A tryptophan on a helix, with acidic residues a turn away, marked the site on the target, a DUF6578 domain-containing protein from Curtobacterium. The starting design was a three-helix minibinder of 63 residues. Every structure here was computed, and every verdict on binding came from prediction rather than measurement.

Target sequence: MAEADDLMKVWVPRWYLEDAGLEFAKGQNVSWLVLPANAEWYKDMLGADAPTWEIDSVASDSSKMVPISGAIGDIWAIAPKFSENPVRSAVDRWPSGASAQRLDDTSNIQNLDISIHVTGFVVEVEIDS

Starting binder: MTYDEEIEELEELGKKIKDPRLAKRLAKVIRKIKKNKDDKKREEIIEEYQFVIFRVIKELEEQ

The predicted pose of the binder on its target:
Amino acid sequence: MAEADDLMKVWVPRWYLEDAGLEFAKGQNVSWLVLPANAEWYKDMLGADAPTWEIDSVASDSSKMVPISGAIGDIWAIAPKFSENPVRSAVDRWPSGASAQRLDDTSNIQNLDISIHVTGFVVEVEIDS
Amino acid sequence: MTYDEEIEELEELGKKIKDPRLAKRLAKVIRKIKKNKDDKKREEIIEEYQFVIFRVIKELEEQ
Repeated sequence: MAEADDLMKVWVPRWYLEDAGLEFAKGQNVSWLVLPANAEWYKDMLGADAPTWEIDSVASDSSKMVPISGAIGDIWAIAPKFSENPVRSAVDRWPSGASAQRLDDTSNIQNLDISIHVTGFVVEVEIDS
Repeated sequence: MTYDEEIEELEELGKKIKDPRLAKRLAKVIRKIKKNKDDKKREEIIEEYQFVIFRVIKELEEQ
């Protein structure tokens, strides 16, 4: 039986770790609420590696949340490369790429070489059957 | 140098948001920017919270 594992790539914004007091590590079992991710923003940032789910960090409608449960695989700290868009506002930065660094856990992210540029994480979750 | 124009724009976006959860998160971003007087730190906050700003702009475009 060839099986695709049920592996989900979930975006977790850095500020959400701070607000929720969230820390997580490879191998940890988690139970999260997630939503489908906006593919354009993530795709312009990460291309084929883009997450297709995001943790419920800004959701306004709990009926669209999907509960997931599973073990954390790889964790990638993401530092986007933003570019100016003269048709958009002075505050709107759009990603055109990113640097990524793999972590074993999200403790001590302030010690990463790219720490001040990290805006979030792509977290692989192997979904329980 | 200051980010007064950027702060005013964010405040104007906040007045247009109908979703109270998204509005509250944007208000947190604005407060964090205002608390820091250093332009470099202000730019870092704007970039760090681009996901929130992106969601705000997209929400306003879709109504």

Swapped residues always belonged to the binder, and their contact partners to the target.

Round 1 combined Arg21Lys and Arg25Leu in helix 2 with Glu47His in helix 3. Arg21 had hydrogen-bonded to the Ala59 backbone, Arg25 had touched Trp15, Ser57 and Val58, and Glu47 had rested on Phe82. The modelled interface improved greatly, and this design became the current lead. Lys21 and Leu25 stayed on Ala59 and Trp15 respectively, while His47 added hydrogen bonds to Thr119 and the His117 backbone. A ring may have suited target Phe82 better than a carboxylate, though no swap was isolated.

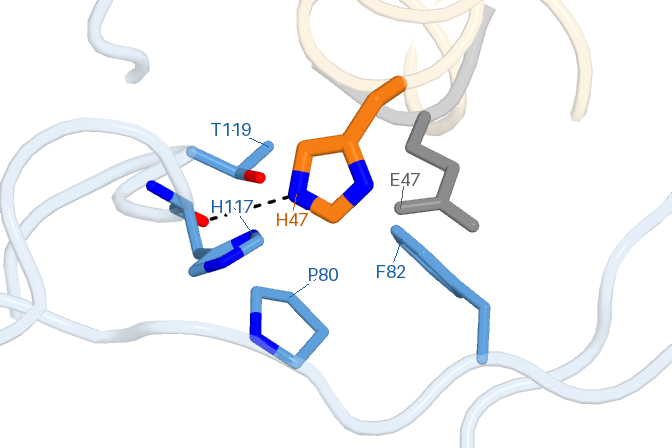
Glu47His is shown with the old side chain gray, the new one orange, and target Phe82, His117 and Thr119 blue. In every panel, a dashed line is a polar contact in that particular model; the description keeps to bonds found in a majority of the models.

Round 2 made Phe51Gln and Phe54His in helix 3, where Phe51 had touched a patch including Trp11 and Trp41, and Phe54 one including Trp41 and Trp94. The pair was predicted to strengthen binding and was carried forward. Gln51 hydrogen-bonded to Trp11 and Tyr42, and His54 to Asp92, both retaining aromatic neighbors. This surface apparently rewarded side chains able to meet its polar groups.

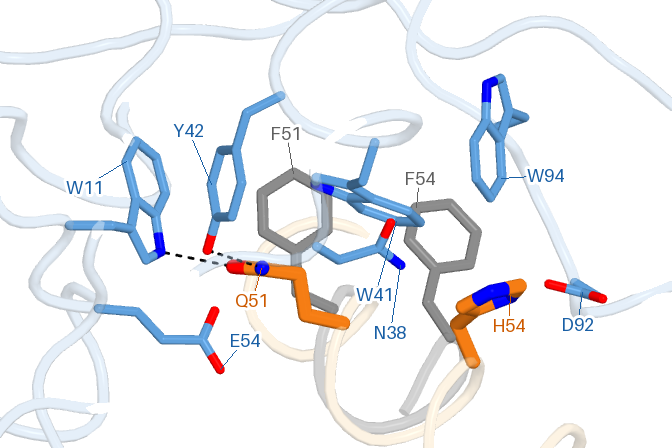
Phe51Gln and Phe54His appear among target Trp11, Trp41, Tyr42, Asp92 and Trp94.

Round 3 tried Glu6Ile in helix 1 with His47Glu and Tyr49Ala in helix 3. Glu6 had formed a salt bridge with Arg93, His47 had hydrogen-bonded to it, and Tyr49 had leaned on Trp15. The modelled interaction got much weaker, so the lead stood. Those contacts all vanished, and the cost probably reflected both lost polar pairing and lost aromatic surface.

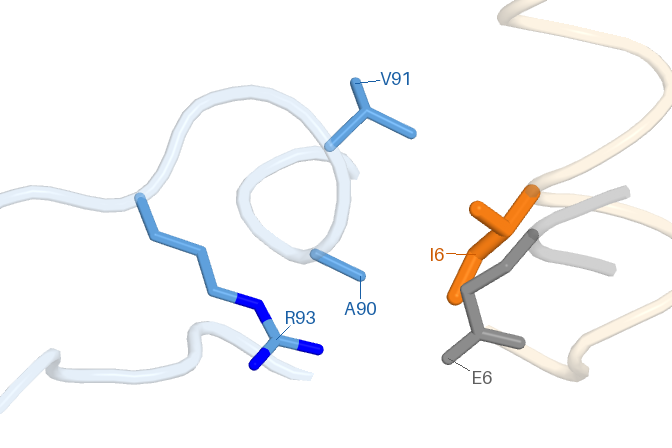
Glu6Ile is drawn beside target Ala90, Val91 and Arg93.

Round 4 paired Glu6Trp, at that same salt bridge, with Glu44Val in helix 3, where the glutamate had grazed Ile116. The result was computed to be highly unfavorable. Trp6 lay against Ser89, Ala90 and Arg93, Val44 reached Thr119, and the binder shifted. Bulk was perhaps a poor substitute for charge.

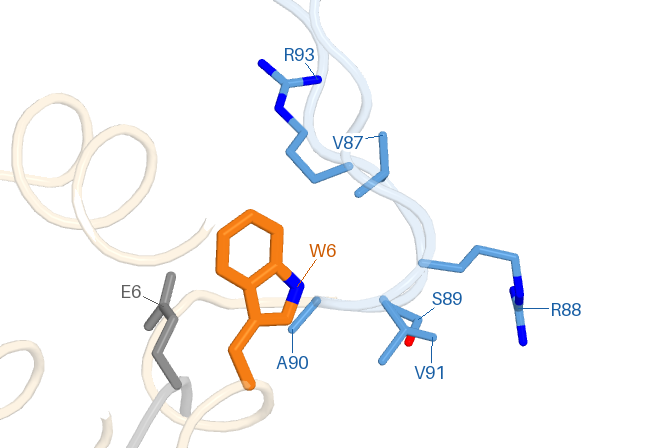
Glu6Trp appears with target Ser89, Ala90, Val91 and Arg93.

Round 5 brought Thr2Ser near the amino terminus, Leu13Ile in helix 1, and Glu44Pro. Thr2 had lacked a steady partner, while Leu13 and Glu44 had only brushed Val91 and Ile116. This variant was expected to be a stronger binder and became the current lead. The new residues remained peripheral, although binder Gln50 gained a hydrogen bond to Arg93. Their own contacts did not explain the gain.

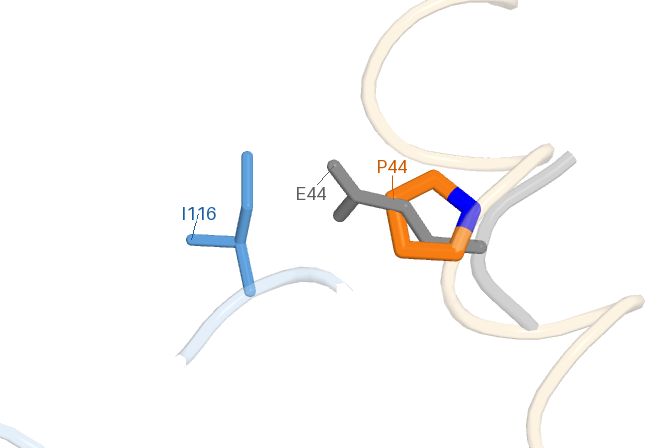
Glu44Pro is shown near target Ile116.

Round 6 made Tyr49Gly and Gln51Glu, replacing residues that had contacted Trp15 and the Trp41 and Tyr42 pair, respectively. The modelled interface deteriorated sharply. Gly49 lost Trp15, and Glu51, despite hydrogen bonds to Trp11 and Tyr42, sat near target Glu54. Lost packing and like-charge repulsion were both plausible causes.

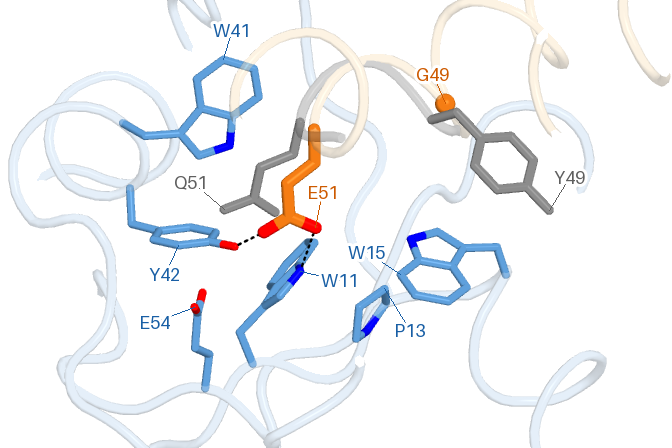
Gln51Glu and Tyr49Gly are drawn with target Trp11, Trp15, Tyr42 and Glu54.

Round 7 combined Glu6Asp, Glu48Asp and Gln51Ile. Glu6 had paired with Arg93, Glu48 in helix 3 had touched Arg14 and hydrogen-bonded to the Trp15 backbone, and Gln51 had bonded to Tyr42. Predicted binding weakened greatly. Asp6 preserved the salt bridge, but Asp48 hardly reached the target and Ile51 kept only Trp41. The lost hydrogen bonds seemed the likelier explanation.

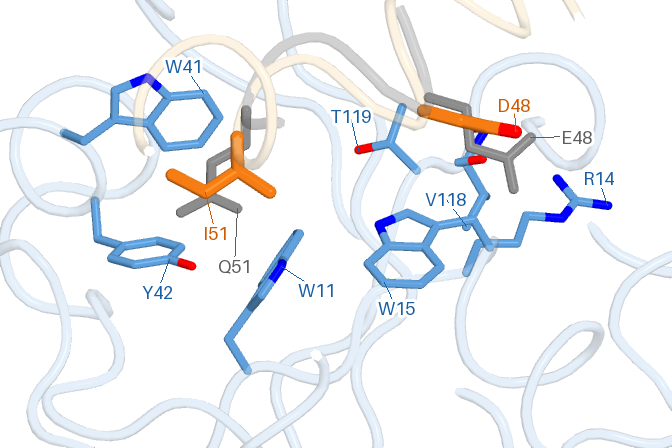
Gln51Ile and Glu48Asp appear beside target Arg14, Trp15, Trp41 and Tyr42.

Round 8 introduced Lys28Asn in helix 2 and Tyr49Ile, where the lysine had formed a salt bridge with Asp19 and the tyrosine had met Trp15. A far weaker binder was expected. It could not be placed reliably, so any role for the missing charge or ring remained conjecture.

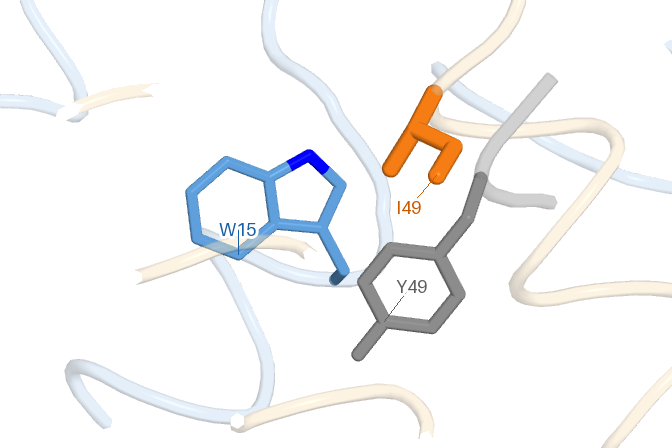
Tyr49Ile is shown with target Trp15.

Round 9 joined Leu22Glu and Lys28Glu in helix 2 with Glu48Gln. Leu22 had skimmed Val58, Lys28 had paired with Asp19, and Glu48 had engaged Arg14 and Trp15. Together they were computed to be strongly unfavorable. Neither new glutamate found a steady partner, and Gln48 traded Trp15 for Thr119. Reversing a charge opposite target Asp19 probably contributed.

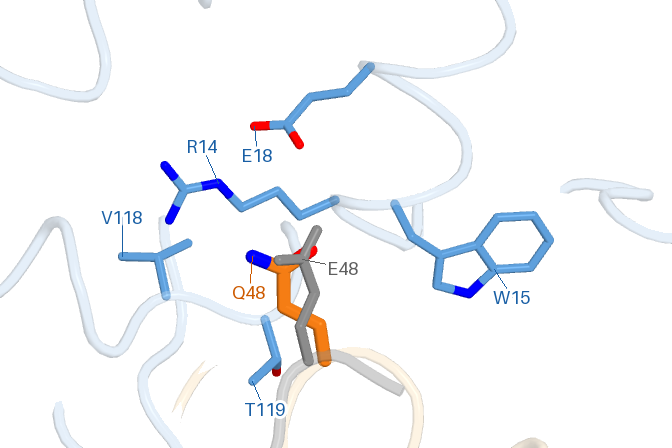
Glu48Gln is drawn among target Arg14, Trp15 and Thr119.

Round 10 tested Glu9Leu in helix 1 with Tyr49Trp. Glu9 had hydrogen-bonded to Ser89 and touched Val91, while Tyr49 had lain against Trp15. The modelled interaction was essentially unchanged, and the lead was retained. Leu9 kept only Val91, and Trp49 kept Trp15. The Ser89 bond looked dispensable and another large ring acceptable, unless opposing effects cancelled.

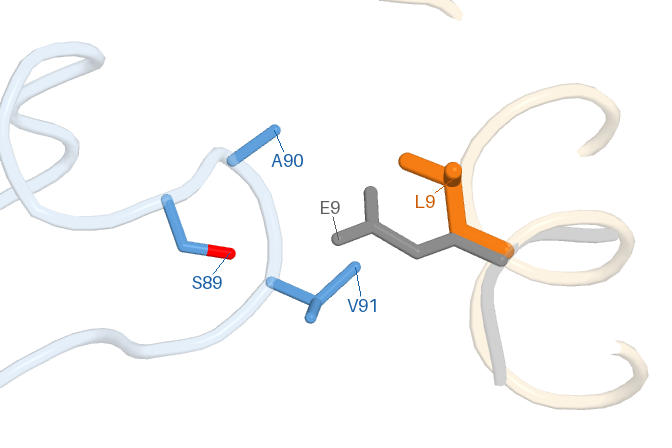
Glu9Leu appears next to target Ser89, Ala90 and Val91.

Round 11 made Tyr49Phe, Gln51Val and Arg55Met along helix 3, whose former partners included Trp15, Tyr42 and Val58, respectively. These swaps were predicted to weaken binding substantially. Phe49 still met Trp15, but Val51 lost the Tyr42 hydrogen bond and Met55 scarcely reached Val58. Keeping a ring was not enough, possibly because every swap removed a polar group.

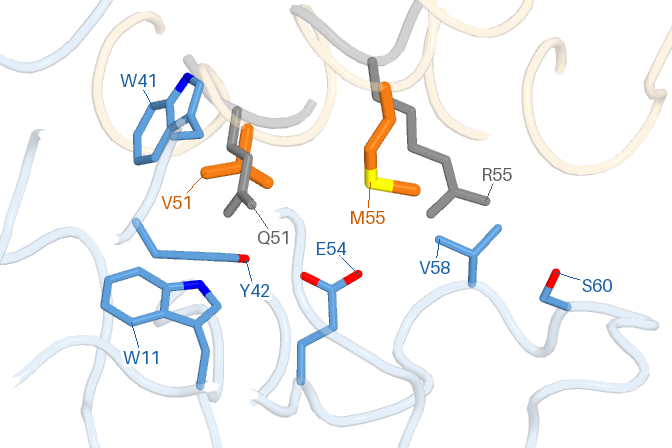
Gln51Val and Arg55Met are shown with target Trp41, Tyr42 and Val58.

Round 12 paired Leu10Gly in helix 1 with Gln50Ala in helix 3. Leu10 had rested on Val91, and Gln50 had hydrogen-bonded to Arg93 and the Val91 backbone. The modelled interface deteriorated badly. Gly10 lost contact, Ala50 touched Phe82 and Arg93 without hydrogen bonds, and the binder moved. The original residues may have helped position it against this target loop.

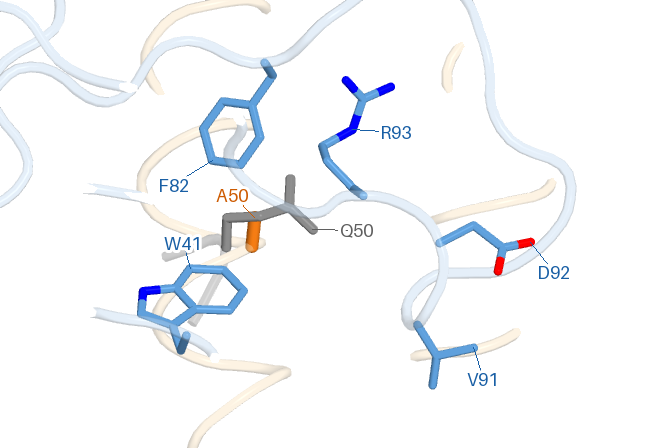
Gln50Ala is drawn beside target Phe82, Val91 and Arg93.

Round 13 tried Tyr49Val and Gln51Ile, where the old residues had supplied the Trp15 contact and the Tyr42 hydrogen bond. The design was expected to be a much weaker binder. Val49 lost Trp15, and Ile51 touched Trp41 and Tyr42 without bonding. Hydrophobicity alone apparently could not replace the ring and the amide.

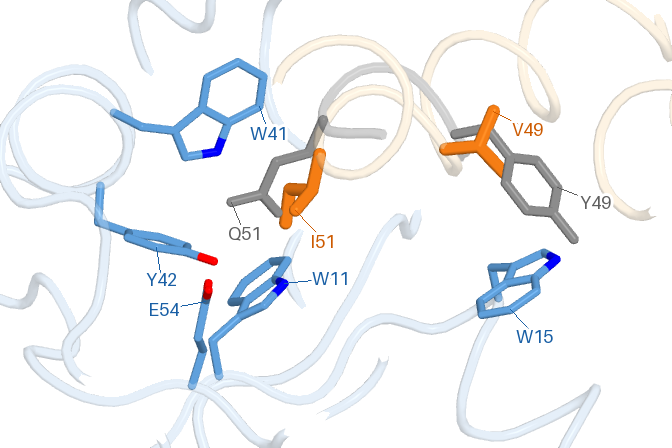
Gln51Ile and Tyr49Val appear with target Trp15, Trp41 and Tyr42.

Round 14 combined Glu48Thr and Arg55Tyr. Glu48 had engaged Arg14 and Trp15, and Arg55 had touched Val58. The modelled interaction got weaker. Thr48 only grazed Trp15 and Thr119, while Tyr55 hydrogen-bonded to target Glu54. Like aspartate, threonine was probably too short to do the work of binder Glu48.

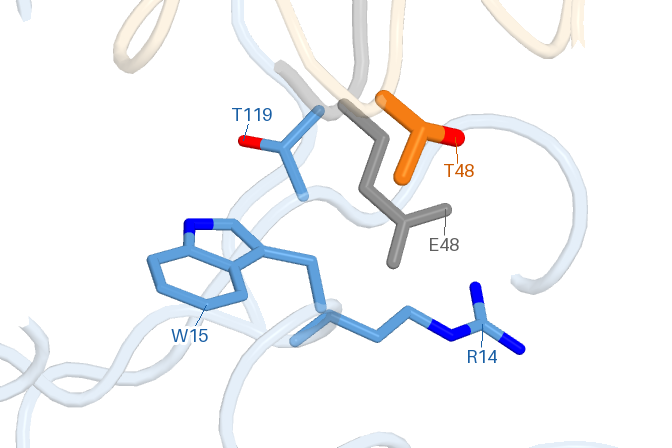
Glu48Thr is shown near target Arg14, Trp15 and Thr119.

Round 15 made Tyr3Phe, in the opening loop, and Tyr49Gly. Tyr3 had brushed Arg93, whereas Tyr49 had sat against Trp15. The combination was computed to be very unfavorable. Neither replacement held a steady contact. Since Tyr3Phe was conservative and peripheral, suspicion fell on Gly49, which removed a ring and may also have loosened the helix.

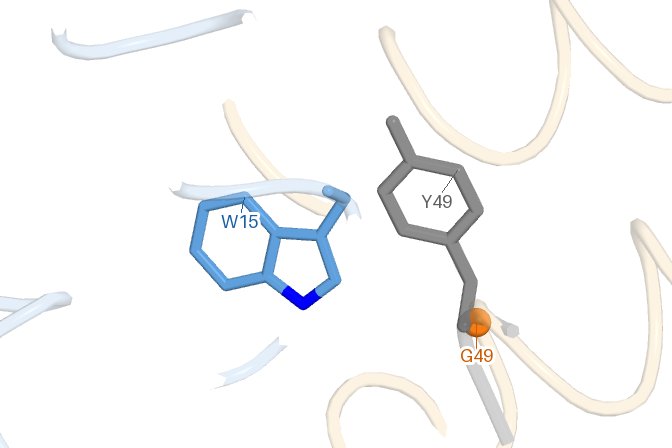
Tyr49Gly is drawn opposite target Trp15.

Round 16 introduced Glu6Ala and Tyr49Ser, replacing partners of target Arg93 and Trp15. Binding was predicted to weaken sharply. Ala6 made only glancing contact with Ala90 and Val91, and Ser49 had no lasting partner. Losing the salt bridge, the ring or both could have been responsible.

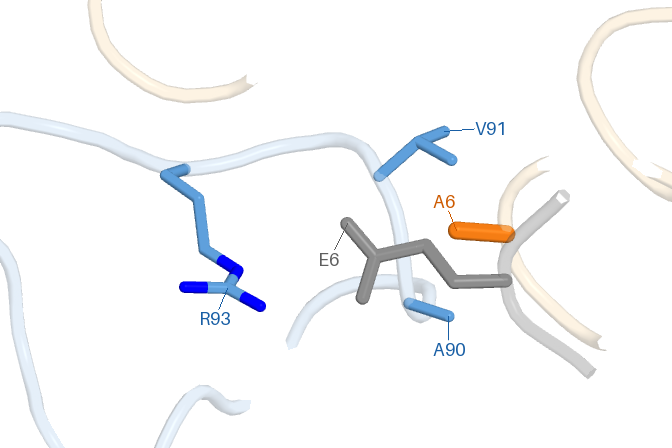
Glu6Ala appears alongside target Ala90, Val91 and Arg93.

Round 17 tested Gln50Glu and His54Trp. Gln50 had hydrogen-bonded to Val91 and Arg93, and His54 to Asp92 while touching Trp41 and Trp94. The modelled interaction became far weaker, and no dependable arrangement emerged. Removing a hydrogen-bond donor and enlarging a ring were possible causes, but there were no contacts to check them against.

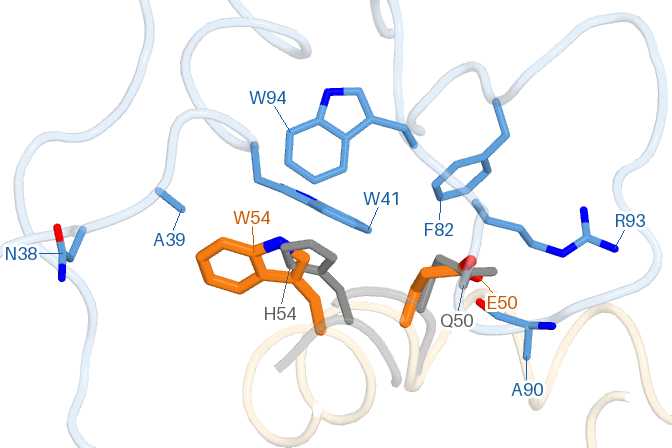
Gln50Glu and His54Trp are shown among target Trp41, Phe82, Arg93 and Trp94.

Round 18 brought Glu9Thr, Ile46Tyr and Gln51Glu. Glu9 had bonded to Ser89, Ile46 in helix 3 had grazed Arg93, and Gln51 had bonded to Tyr42. The modelled interface deteriorated greatly. Thr9 kept only Val91, Tyr46 met Val91 and Arg93, and Glu51 bonded to Trp11 instead. Binder Glu6 and Glu48 also lost polar contacts, suggesting that the new packing came at the expense of established interactions.

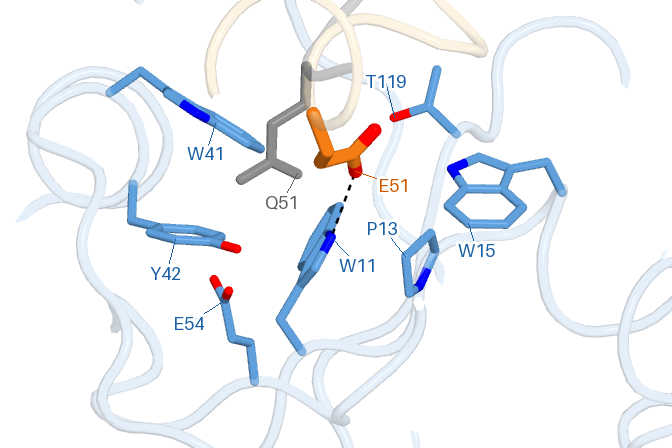
Gln51Glu is drawn with target Trp11, Pro13, Trp41 and Tyr42.

Round 19 paired Leu22Ala with Ile53Lys in helix 3. Leu22 had lightly touched Val58, and Ile53 had nestled against Val91. A much weaker binder was predicted, and its placement was uncertain. Putting a charge against the nonpolar target Val91 was a plausible but unconfirmed cause.

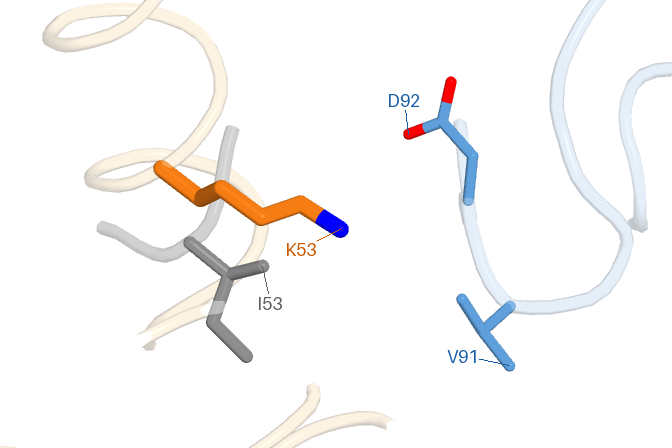
Ile53Lys appears beside target Val91 and Asp92.

The best design overall was the lead from round 5, carrying Thr2Ser, Leu13Ile, Arg21Lys, Arg25Leu, Glu44Pro, Glu47His, Phe51Gln and Phe54His. Its interface was modelled confidently, and it was expected to be a far stronger binder than the start.

Final binder: MSYDEEIEELEEIGKKIKDPKLAKLLAKVIRKIKKNKDDKKREPIIHEYQQVIHRVIKELEEQ

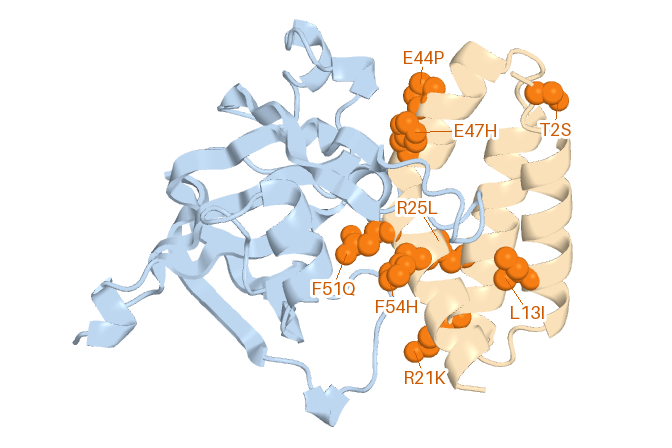
The whole final complex shows the target in pale blue and the binder in pale orange, with side chains changed from the start as orange spheres.

Because swaps always came in groups, individual preferences remained inferences. The predictions favored an interface carried by binder helix 3. Around target Trp15, they favored a large aromatic at binder position 49, nonpolar support from Leu25 and Val52, and the reach of Glu48. They also favored histidine at 47 against Phe82, and hydrogen-bonding side chains nearby: glutamine at 50 for Val91 and Arg93, glutamine at 51 for Tyr42, and histidine at 54 for Asp92.

On the flanks, the preferred designs matched binder Glu6 with target Arg93 and binder Lys28 with target Asp19, while binder Leu10 and Ile53 covered target Val91. The predictions disfavored designs that removed the ring at 49, shortened 48, made 51 acidic or aliphatic, gave up the amide at 50, charged 53, or broke those flanking salt bridges.